# Variants of a minibinder against bacterial acyl carrier protein

Target, bacterial acyl carrier protein: MNDLIALAHQQFPQASVNAQSALDSFPEWDSLGHFNLLLLVEQHYAVRFEPHELAELKSLADIQQALLRKGVAV

Starting design, an 89-residue minibinder: MSREDAKALAYQVFDEEGYDGLPHKDEIINVIADTFAEYIDTRTLGEVEQAILKDVVRFLNAKKMQLADFKKAVKVVEKFMAKIVALSQ

Predicted structure:
Amino acid sequence: MNDLIALAHQQFPQASVNAQSALDSFPEWDSLGHFNLLLLVEQHYAVRFEPHELAELKSLADIQQALLRKGVAV
Amino acid sequence: MSREDAKALAYQVFDEEGYDGLPHKDEIINVIADTFAEYIDTRTLGEVEQAILKDVVRFLNAKKMQLADFKKAVKVVEKFMAKIVALSQ
């Protein structure tokens, strides 16, 4: 989780972020910010999210669970 | 709908929005059409839209385009998908 929070702070440096923070939790986390964050996550962990995952992933907790399902230590 | 039909529709949306001058327009259209063709037969329209948005955002980041151009490209994808939904009725 700490690595995910660090990536979220990289994308949203002015926001307070925790595991429950999600799409629309604050103005900067809009659709564009969300896809930019997901792309940072893909690069950092060397994974690719499937279309059904993109439709479902909203919070950092959701992203952590998706990474665990892919066999990535988070 | 074929990849070429999707490409033609994306060109139509750029024209309707007045965004024909957007940098890398032709490449953005190719990204939209390629991702659409990849997923349209196996995914829901909502999933297809999300996949297209991700691939377009990835392309725009690689080209280091301005925020205003990101917003225009996102609007094109949304209008493109609205036309797809209308045609599926």

The site is mostly helical. It runs from the target's Leu32, past Phe35, Asn36 and Leu39, to Pro51, His52, Leu54 and Ala55, and includes the charged residues Asp30, Glu42 and Arg48. The starting binder lays its third helix along this surface, with helix 2 and the following loop near target Pro51 and helix 4 near target Leu32.

All structures and outcomes here are computed predictions, and none has been checked by experiment. Each mutant is built from the working design, meaning the best binder so far, and compared with it.

## Gln50Val

Gln50Val leaves the binder about as likely to bind, by the model. The glutamine in helix 3 rests against target Leu54 and Ala55, and valine keeps both while also reaching Phe35. The added nonpolar contact brings no evident benefit, so glutamine stays.

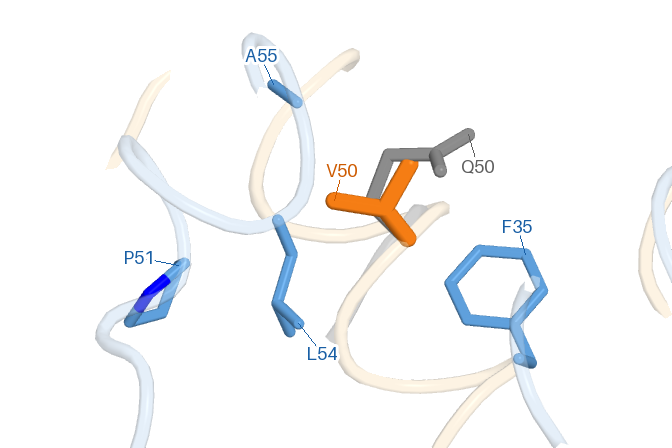
Gln50Val, with the old side chain in gray, the new one in orange and target Phe35, Pro51, Leu54 and Ala55 in blue. Throughout, dashed lines are the polar contacts of just the one model drawn; the text goes by what most predictions agree on, which may be fewer bonds.

## Tyr39Arg and Leu67Val

With Tyr39Arg and Leu67Val together, the model finds binding less likely. Beforehand, Tyr39 in helix 2 lies against target Pro51, and Leu67 in helix 4 only grazes target Leu32. The mutant cannot be placed on the target with confidence, so its contacts are unknown. Neither mutation can be blamed alone, and neither is kept.

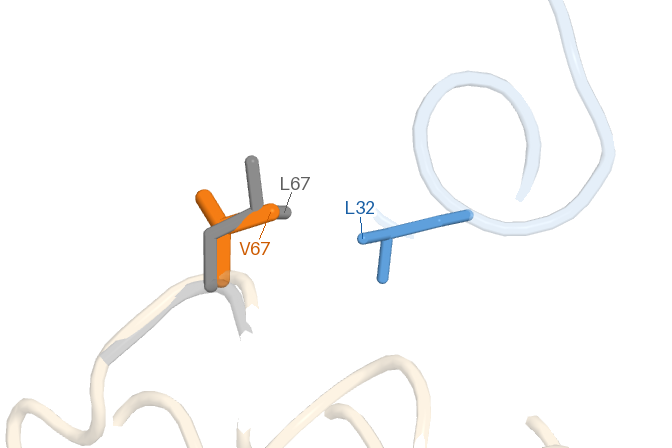
Leu67Val near target Leu32, with the mutant laid onto the working design's pose.

## Tyr39Met

Tyr39Met also lowers the modelled likelihood of binding, and again no reliable binding arrangement emerges. Aromatic rings often stack well on proline, so a flexible methionine may be a poor substitute for tyrosine against target Pro51. The working design keeps Tyr39.

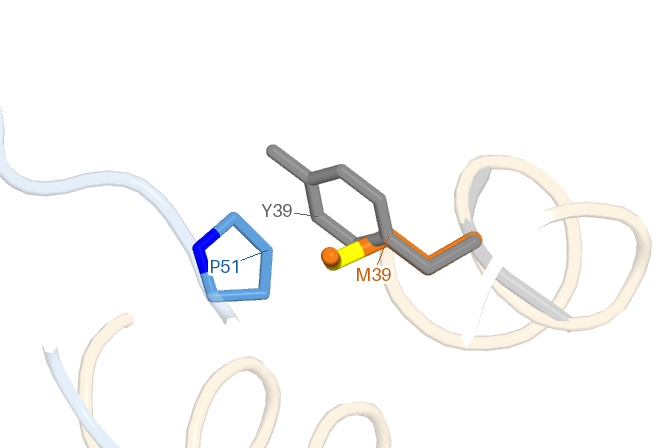
Tyr39Met near target Pro51, with the mutant superimposed on the working design's pose.

## Lys54Met

The Lys54Met mutant is far more likely to bind, by the model. In the middle of helix 3, the lysine forms a salt bridge with target Glu42 but also lies against the hydrophobic Phe35, Leu39 and Leu54. Methionine gives up the salt bridge, keeps those hydrophobic partners and adds target Leu38. The likely explanation is that an uncharged side chain suits this greasy patch, where a lysine would be costly to shield from water.

Nearby, binder Arg58 now touches target Arg48, binder Asn61 trades its hydrogen bond with target Asn36 for contact with Leu39, and binder Val57 leaves target Leu32. This mutant becomes the working design.

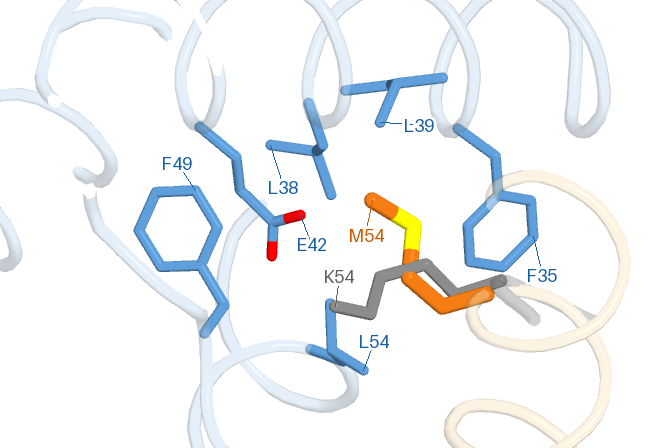
Lys54Met among target Phe35, Leu38, Leu39, Glu42, Phe49 and Leu54.

## Leu67Tyr and Phe70Gln

Combining Leu67Tyr and Phe70Gln in helix 4 makes binding far more likely in the model. Tyrosine settles against target Leu32, which the leucine hardly reached. Glutamine preserves the phenylalanine's contact with Leu32 and adds a hydrogen bond to target Asn36.

Binder Val57 also comes against that asparagine, binder Asn61 recovers its hydrogen bond to it, and binder Lys71 meets target Leu32. The pair seems to cover the leucine better while giving the asparagine polar partners, though this comparison cannot divide the credit. Both mutations are carried forward.

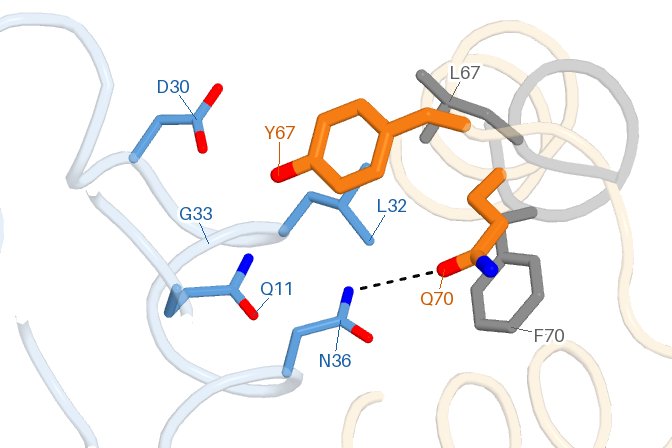
Leu67Tyr and Phe70Gln with target Gln11, Asp30, Leu32, Gly33 and Asn36.

## Asn61His

Asn61His gives a mutant that the model rates less likely to bind. The asparagine in helix 3 hydrogen-bonds to target Asn36 and touches Leu39, whereas histidine retains only the leucine contact. Its ring presumably cannot put a polar atom where the small amide does. Asn61 is retained.

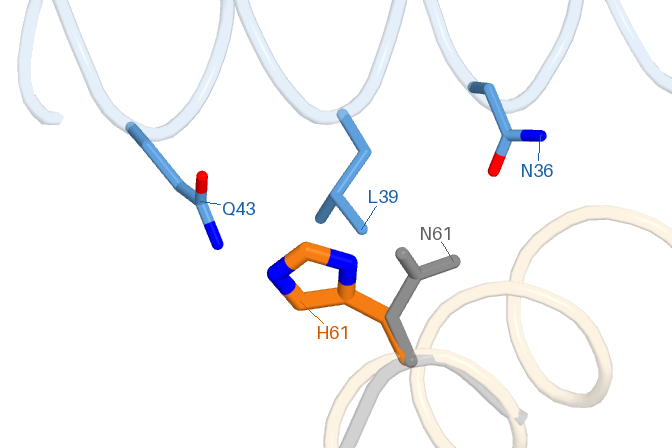
Asn61His beside target Asn36, Leu39 and Gln43.

## Glu47Gln

The predicted chance of binding is essentially unchanged by Glu47Gln. Early in helix 3, glutamate and glutamine both lie against target Pro51 and His52, which suggests that the negative charge is dispensable when the shape is preserved. The working design keeps glutamate.

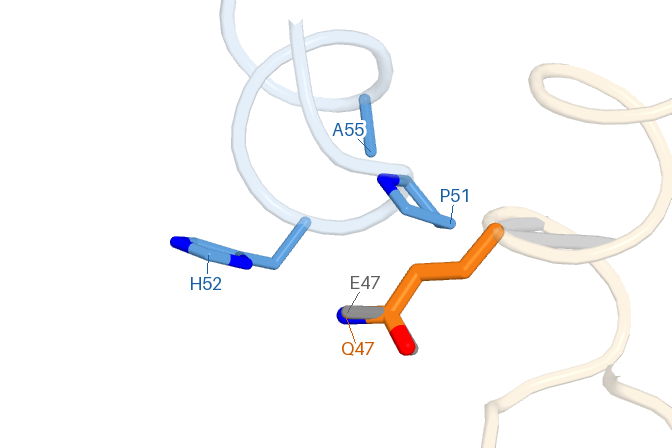
Glu47Gln beside target Pro51, His52 and Ala55.

## Tyr67Leu

The reversion Tyr67Leu is less likely to bind, according to the model. Leucine only brushes target Leu32, where tyrosine makes full contact, and binder Gln70 loses its hydrogen bond to target Asn36. Tyrosine thus appears to contribute in its own right compared with leucine, at least when Gln70 is present, and it stays.

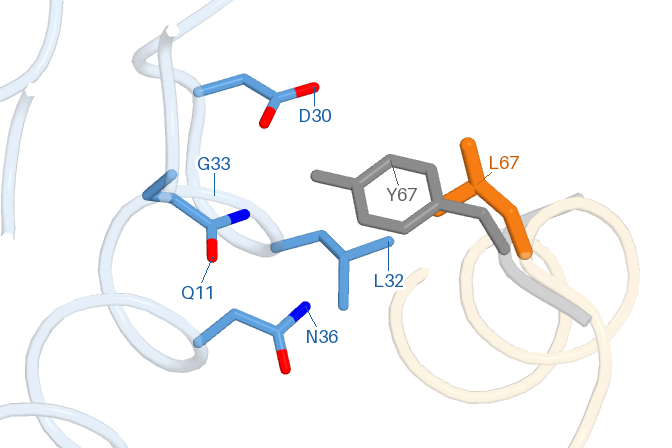
Tyr67Leu with target Gln11, Asp30, Leu32, Gly33 and Asn36.

## Glu47Trp and Arg58Tyr

Together, Glu47Trp and Arg58Tyr make predicted binding far less likely. Tryptophan holds on to target His52 but loses Pro51, as does binder Arg43. Further along helix 3, Arg58 has a salt bridge to target Glu42 while sitting against the like-charged Arg48. Tyrosine instead touches target Leu39 and Glu42 and hydrogen-bonds to the latter.

The lost salt bridge, the loosened packing around the proline or both could be responsible. The pair is dropped.

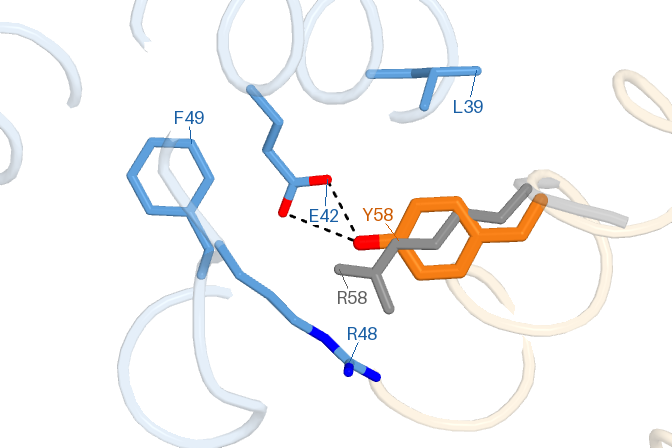
Arg58Tyr with target Leu39, Glu42, Arg48 and Phe49.

## Asn61Phe

By the model, Asn61Phe reduces the likelihood of binding. Phenylalanine still meets target Leu39 but cannot hydrogen-bond to Asn36, and the bond from binder Gln70 to that residue disappears too. As with histidine, a ring seems a poor exchange for the polar link, so the mutation is set aside.

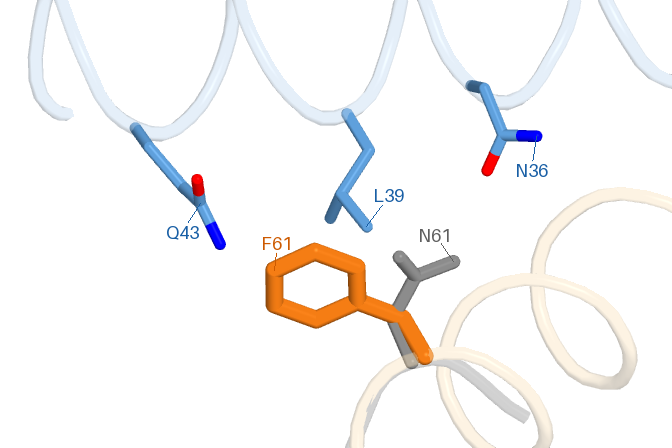
Asn61Phe beside target Asn36, Leu39 and Gln43.

## Asn61Met and Gln70Ile

The mutant carrying Asn61Met and Gln70Ile is far less likely to bind in the model. Methionine keeps contact with target Leu39 and isoleucine with target Leu32, but neither can replace the amides' hydrogen bonds to target Asn36. Binder Val57 also shifts from that asparagine to target Leu32.

In helix 4, Val74 loses target Leu32 and Glu78 loses its hydrogen bond to target Ser31, while in the loop Arg43 gains a salt bridge to target Glu50. Leaving the target's Asn36 without these polar partners plausibly explains much of the decline. Neither mutation is kept.

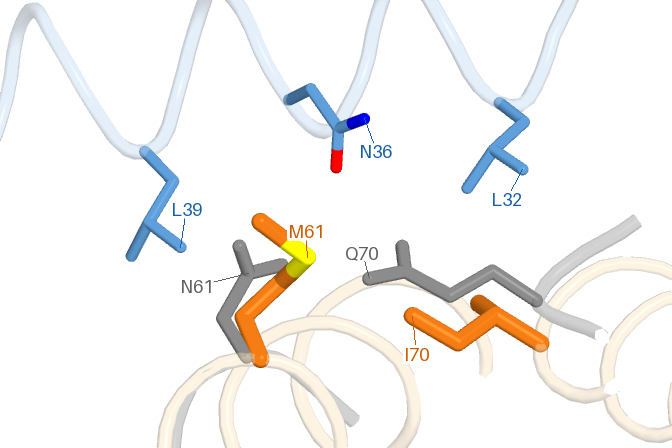
Asn61Met and Gln70Ile with target Leu32, Asn36 and Leu39.

## Glu47Arg

Glu47Arg sharply cuts the modelled likelihood of binding. Unlike the glutamate on target Pro51 and His52, arginine finds no stable partner, and the binder shifts. Its Tyr39 and Arg43 leave target Pro51 and its Gln50 leaves target Leu54. Meanwhile binder Met81 and Val85 reach target Leu32, with the valine also touching Ser31.

Since neutral glutamine is tolerated here, the trouble is probably arginine's length or positive charge. Glutamate remains.

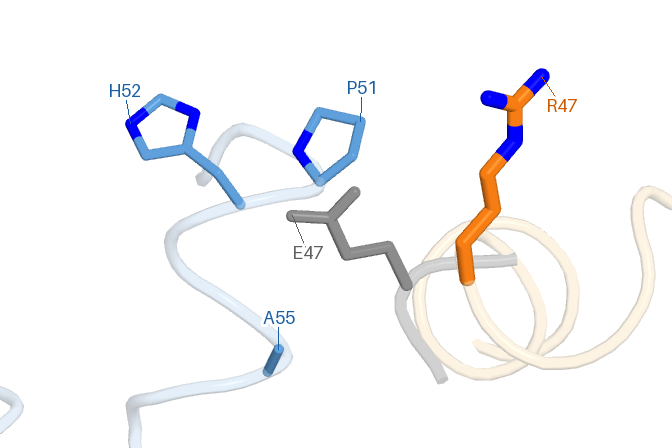
Glu47Arg with target Pro51, His52 and Ala55.

## Tyr39Arg and Asn61Gln

Pairing Tyr39Arg with Asn61Gln leaves the binder less likely to bind, by the model. Arginine takes over the contact with target Pro51. Glutamine keeps the hydrogen bond to target Asn36 and lies against both it and Leu39, but binder Gln70 loses its own bond to the asparagine. The longer amide may crowd its neighbour, or the missing aromatic ring may matter. The effects cannot be separated, and the pair is discarded.

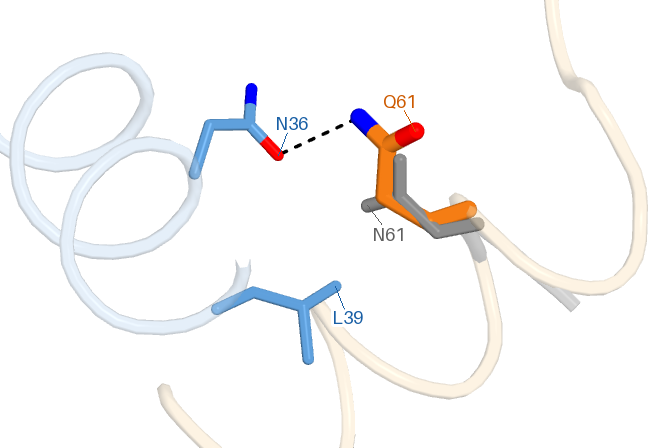
Asn61Gln beside target Asn36 and Leu39.

## Arg43His

Arg43His makes no appreciable difference to the predicted likelihood of binding. Either side chain reaches from the binder's loop to target Pro51, so this contact apparently does not require arginine. The working design is unchanged.

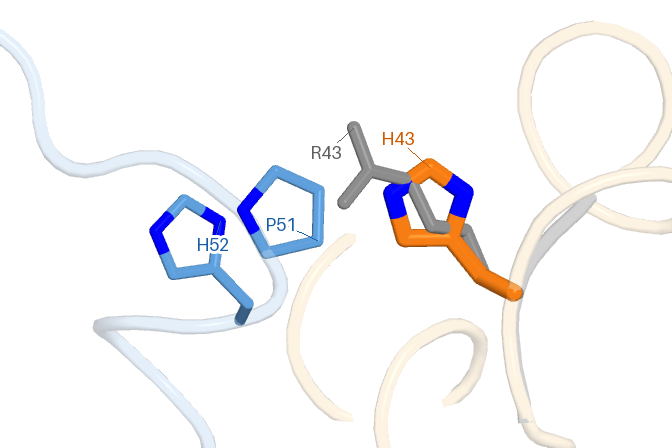
Arg43His near target Pro51 and His52.

## Gln50Met

With Gln50Met, the model considers binding about as likely as before. Like valine, methionine adds target Phe35 to the glutamine's contacts with Leu54 and Ala55, again without a clear gain. It is not adopted.

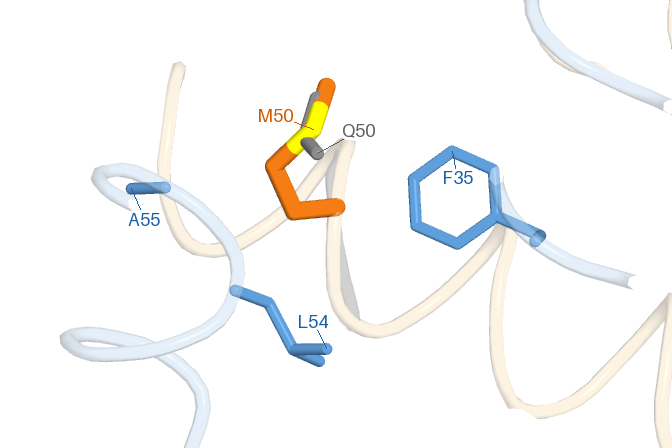
Gln50Met beside target Phe35, Leu54 and Ala55.

## Ala51Ile and Tyr67Leu

Ala51Ile combined with Tyr67Leu lowers the predicted chance of binding. In helix 3, isoleucine adds target Leu54 to the alanine's contact with Pro51, and binder Gln50 gains target Phe35. However, binder Arg43 and Glu47 both lose the proline, and Glu47 also loses target His52. Binder Leu67 again scarcely reaches target Leu32.

Tyr67Leu is already unfavorable alone, so the isoleucine's own effect is uncertain. Neither is carried forward.

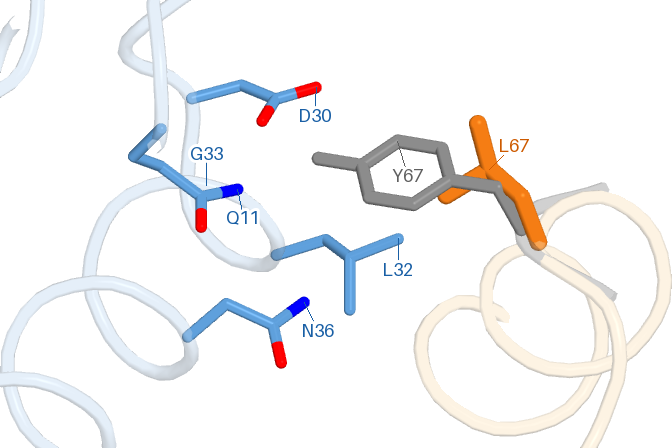
Tyr67Leu in the double mutant, with target Gln11, Asp30, Leu32, Gly33 and Asn36.

## Tyr67Thr

The Tyr67Thr mutant is about as likely to bind as the working design, by the model. Threonine gives up most of the contact with target Leu32, and binder Gln70 loses its hydrogen bond to target Asn36. Leucine shows the same losses and fares worse, so the contacts do not explain the difference. Tyrosine is retained.

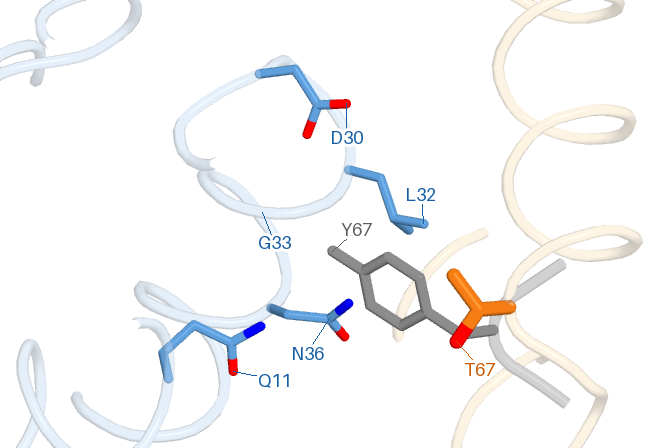
Tyr67Thr with target Gln11, Asp30, Leu32, Gly33 and Asn36.

## Gln50Ala

Gln50Ala makes the binder more likely to bind in the model. Alanine keeps target Leu54 and Ala55 and picks up Phe35. Valine and methionine reach the same residues without benefit, so the new contact alone is an insufficient explanation. Alanine's small size may let the helix sit more comfortably, and its strong preference for helices could help. This mutant becomes the working design.

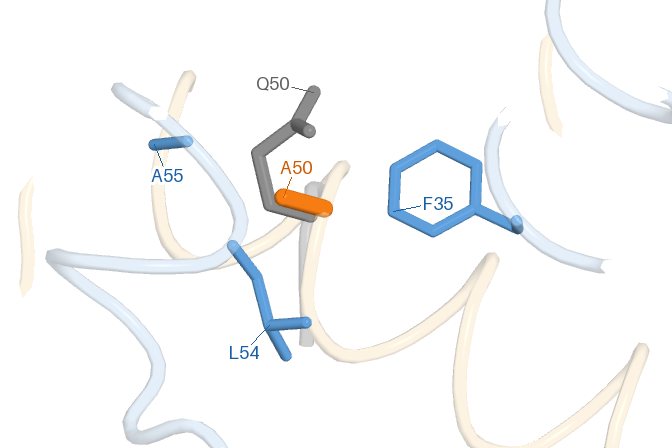
Gln50Ala beside target Phe35, Leu54 and Ala55.

## Gly46Asn and Lys71Thr

With Gly46Asn and Lys71Thr, the modelled likelihood of binding holds roughly steady. Position 46 in helix 3 only skims target Ala55 with either residue. In helix 4, threonine loses the lysine's salt bridge to target Asp30 and most of its contact with Leu32. Those interactions may count for little, unless the two mutations offset each other. Neither is adopted.

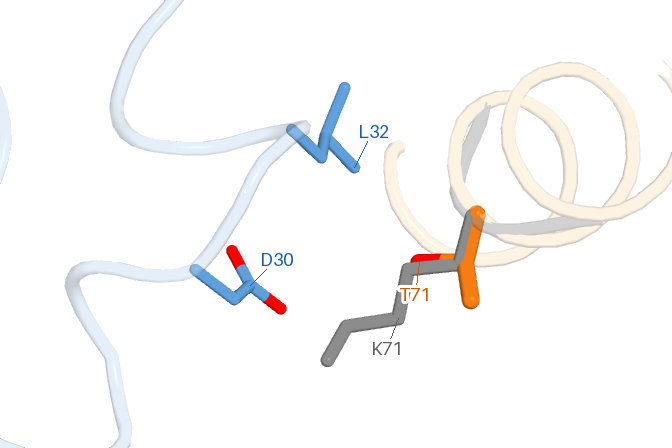
Lys71Thr near target Asp30 and Leu32.

## The design with Gln50Ala, Lys54Met, Leu67Tyr and Phe70Gln

The best design of the series carries these four mutations. By the model it is far more likely to bind than the starting design, and its interface is predicted with confidence.

Final sequence: MSREDAKALAYQVFDEEGYDGLPHKDEIINVIADTFAEYIDTRTLGEVEAAILMDVVRFLNAKKMQYADQKKAVKVVEKFMAKIVALSQ

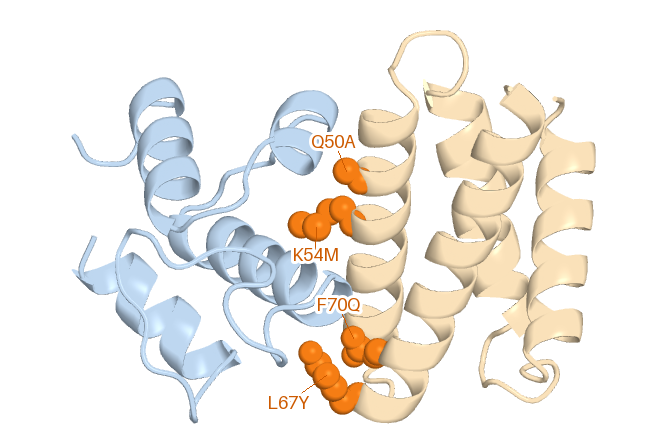
The whole final complex, with the target in pale blue, the binder in pale orange and the side chains that differ from the start as orange spheres.

## What this target wants from a binder

The predictions favor a nonpolar center on helix 3. Methionine at binder position 54 lies against target Phe35, Leu38, Leu39 and Leu54 and is strongly preferred to lysine, even at the cost of a salt bridge. Binder Ala50, Leu53 and Val57 also cover target Phe35, and at position 50 the small alanine gives a gain that valine and methionine do not.

Beside this center, the favored design offers target Asn36 hydrogen bonds from the amides of binder Asn61 and Gln70. The evidence is clearest for Asn61, since the Gln70 bond can be lost without penalty. Helix 4 surrounds target Leu32 with Tyr67, Gln70, Lys71 and Val74, and the tyrosine also hydrogen-bonds to target Gln11. Threonine does about as well at position 67, whereas leucine does worse.

At the other end, the predictions favor keeping binder Tyr39 against target Pro51, with glutamate or glutamine at position 47 and arginine or histidine at position 43. Binder Arg58 retains its salt bridge to target Glu42, though no mutant isolates its value.

By the model, the things to avoid are lysine in the hydrophobic center, rings at binder position 61, methionine at position 39, arginine at position 47, and replacing both amides that face target Asn36 with nonpolar side chains.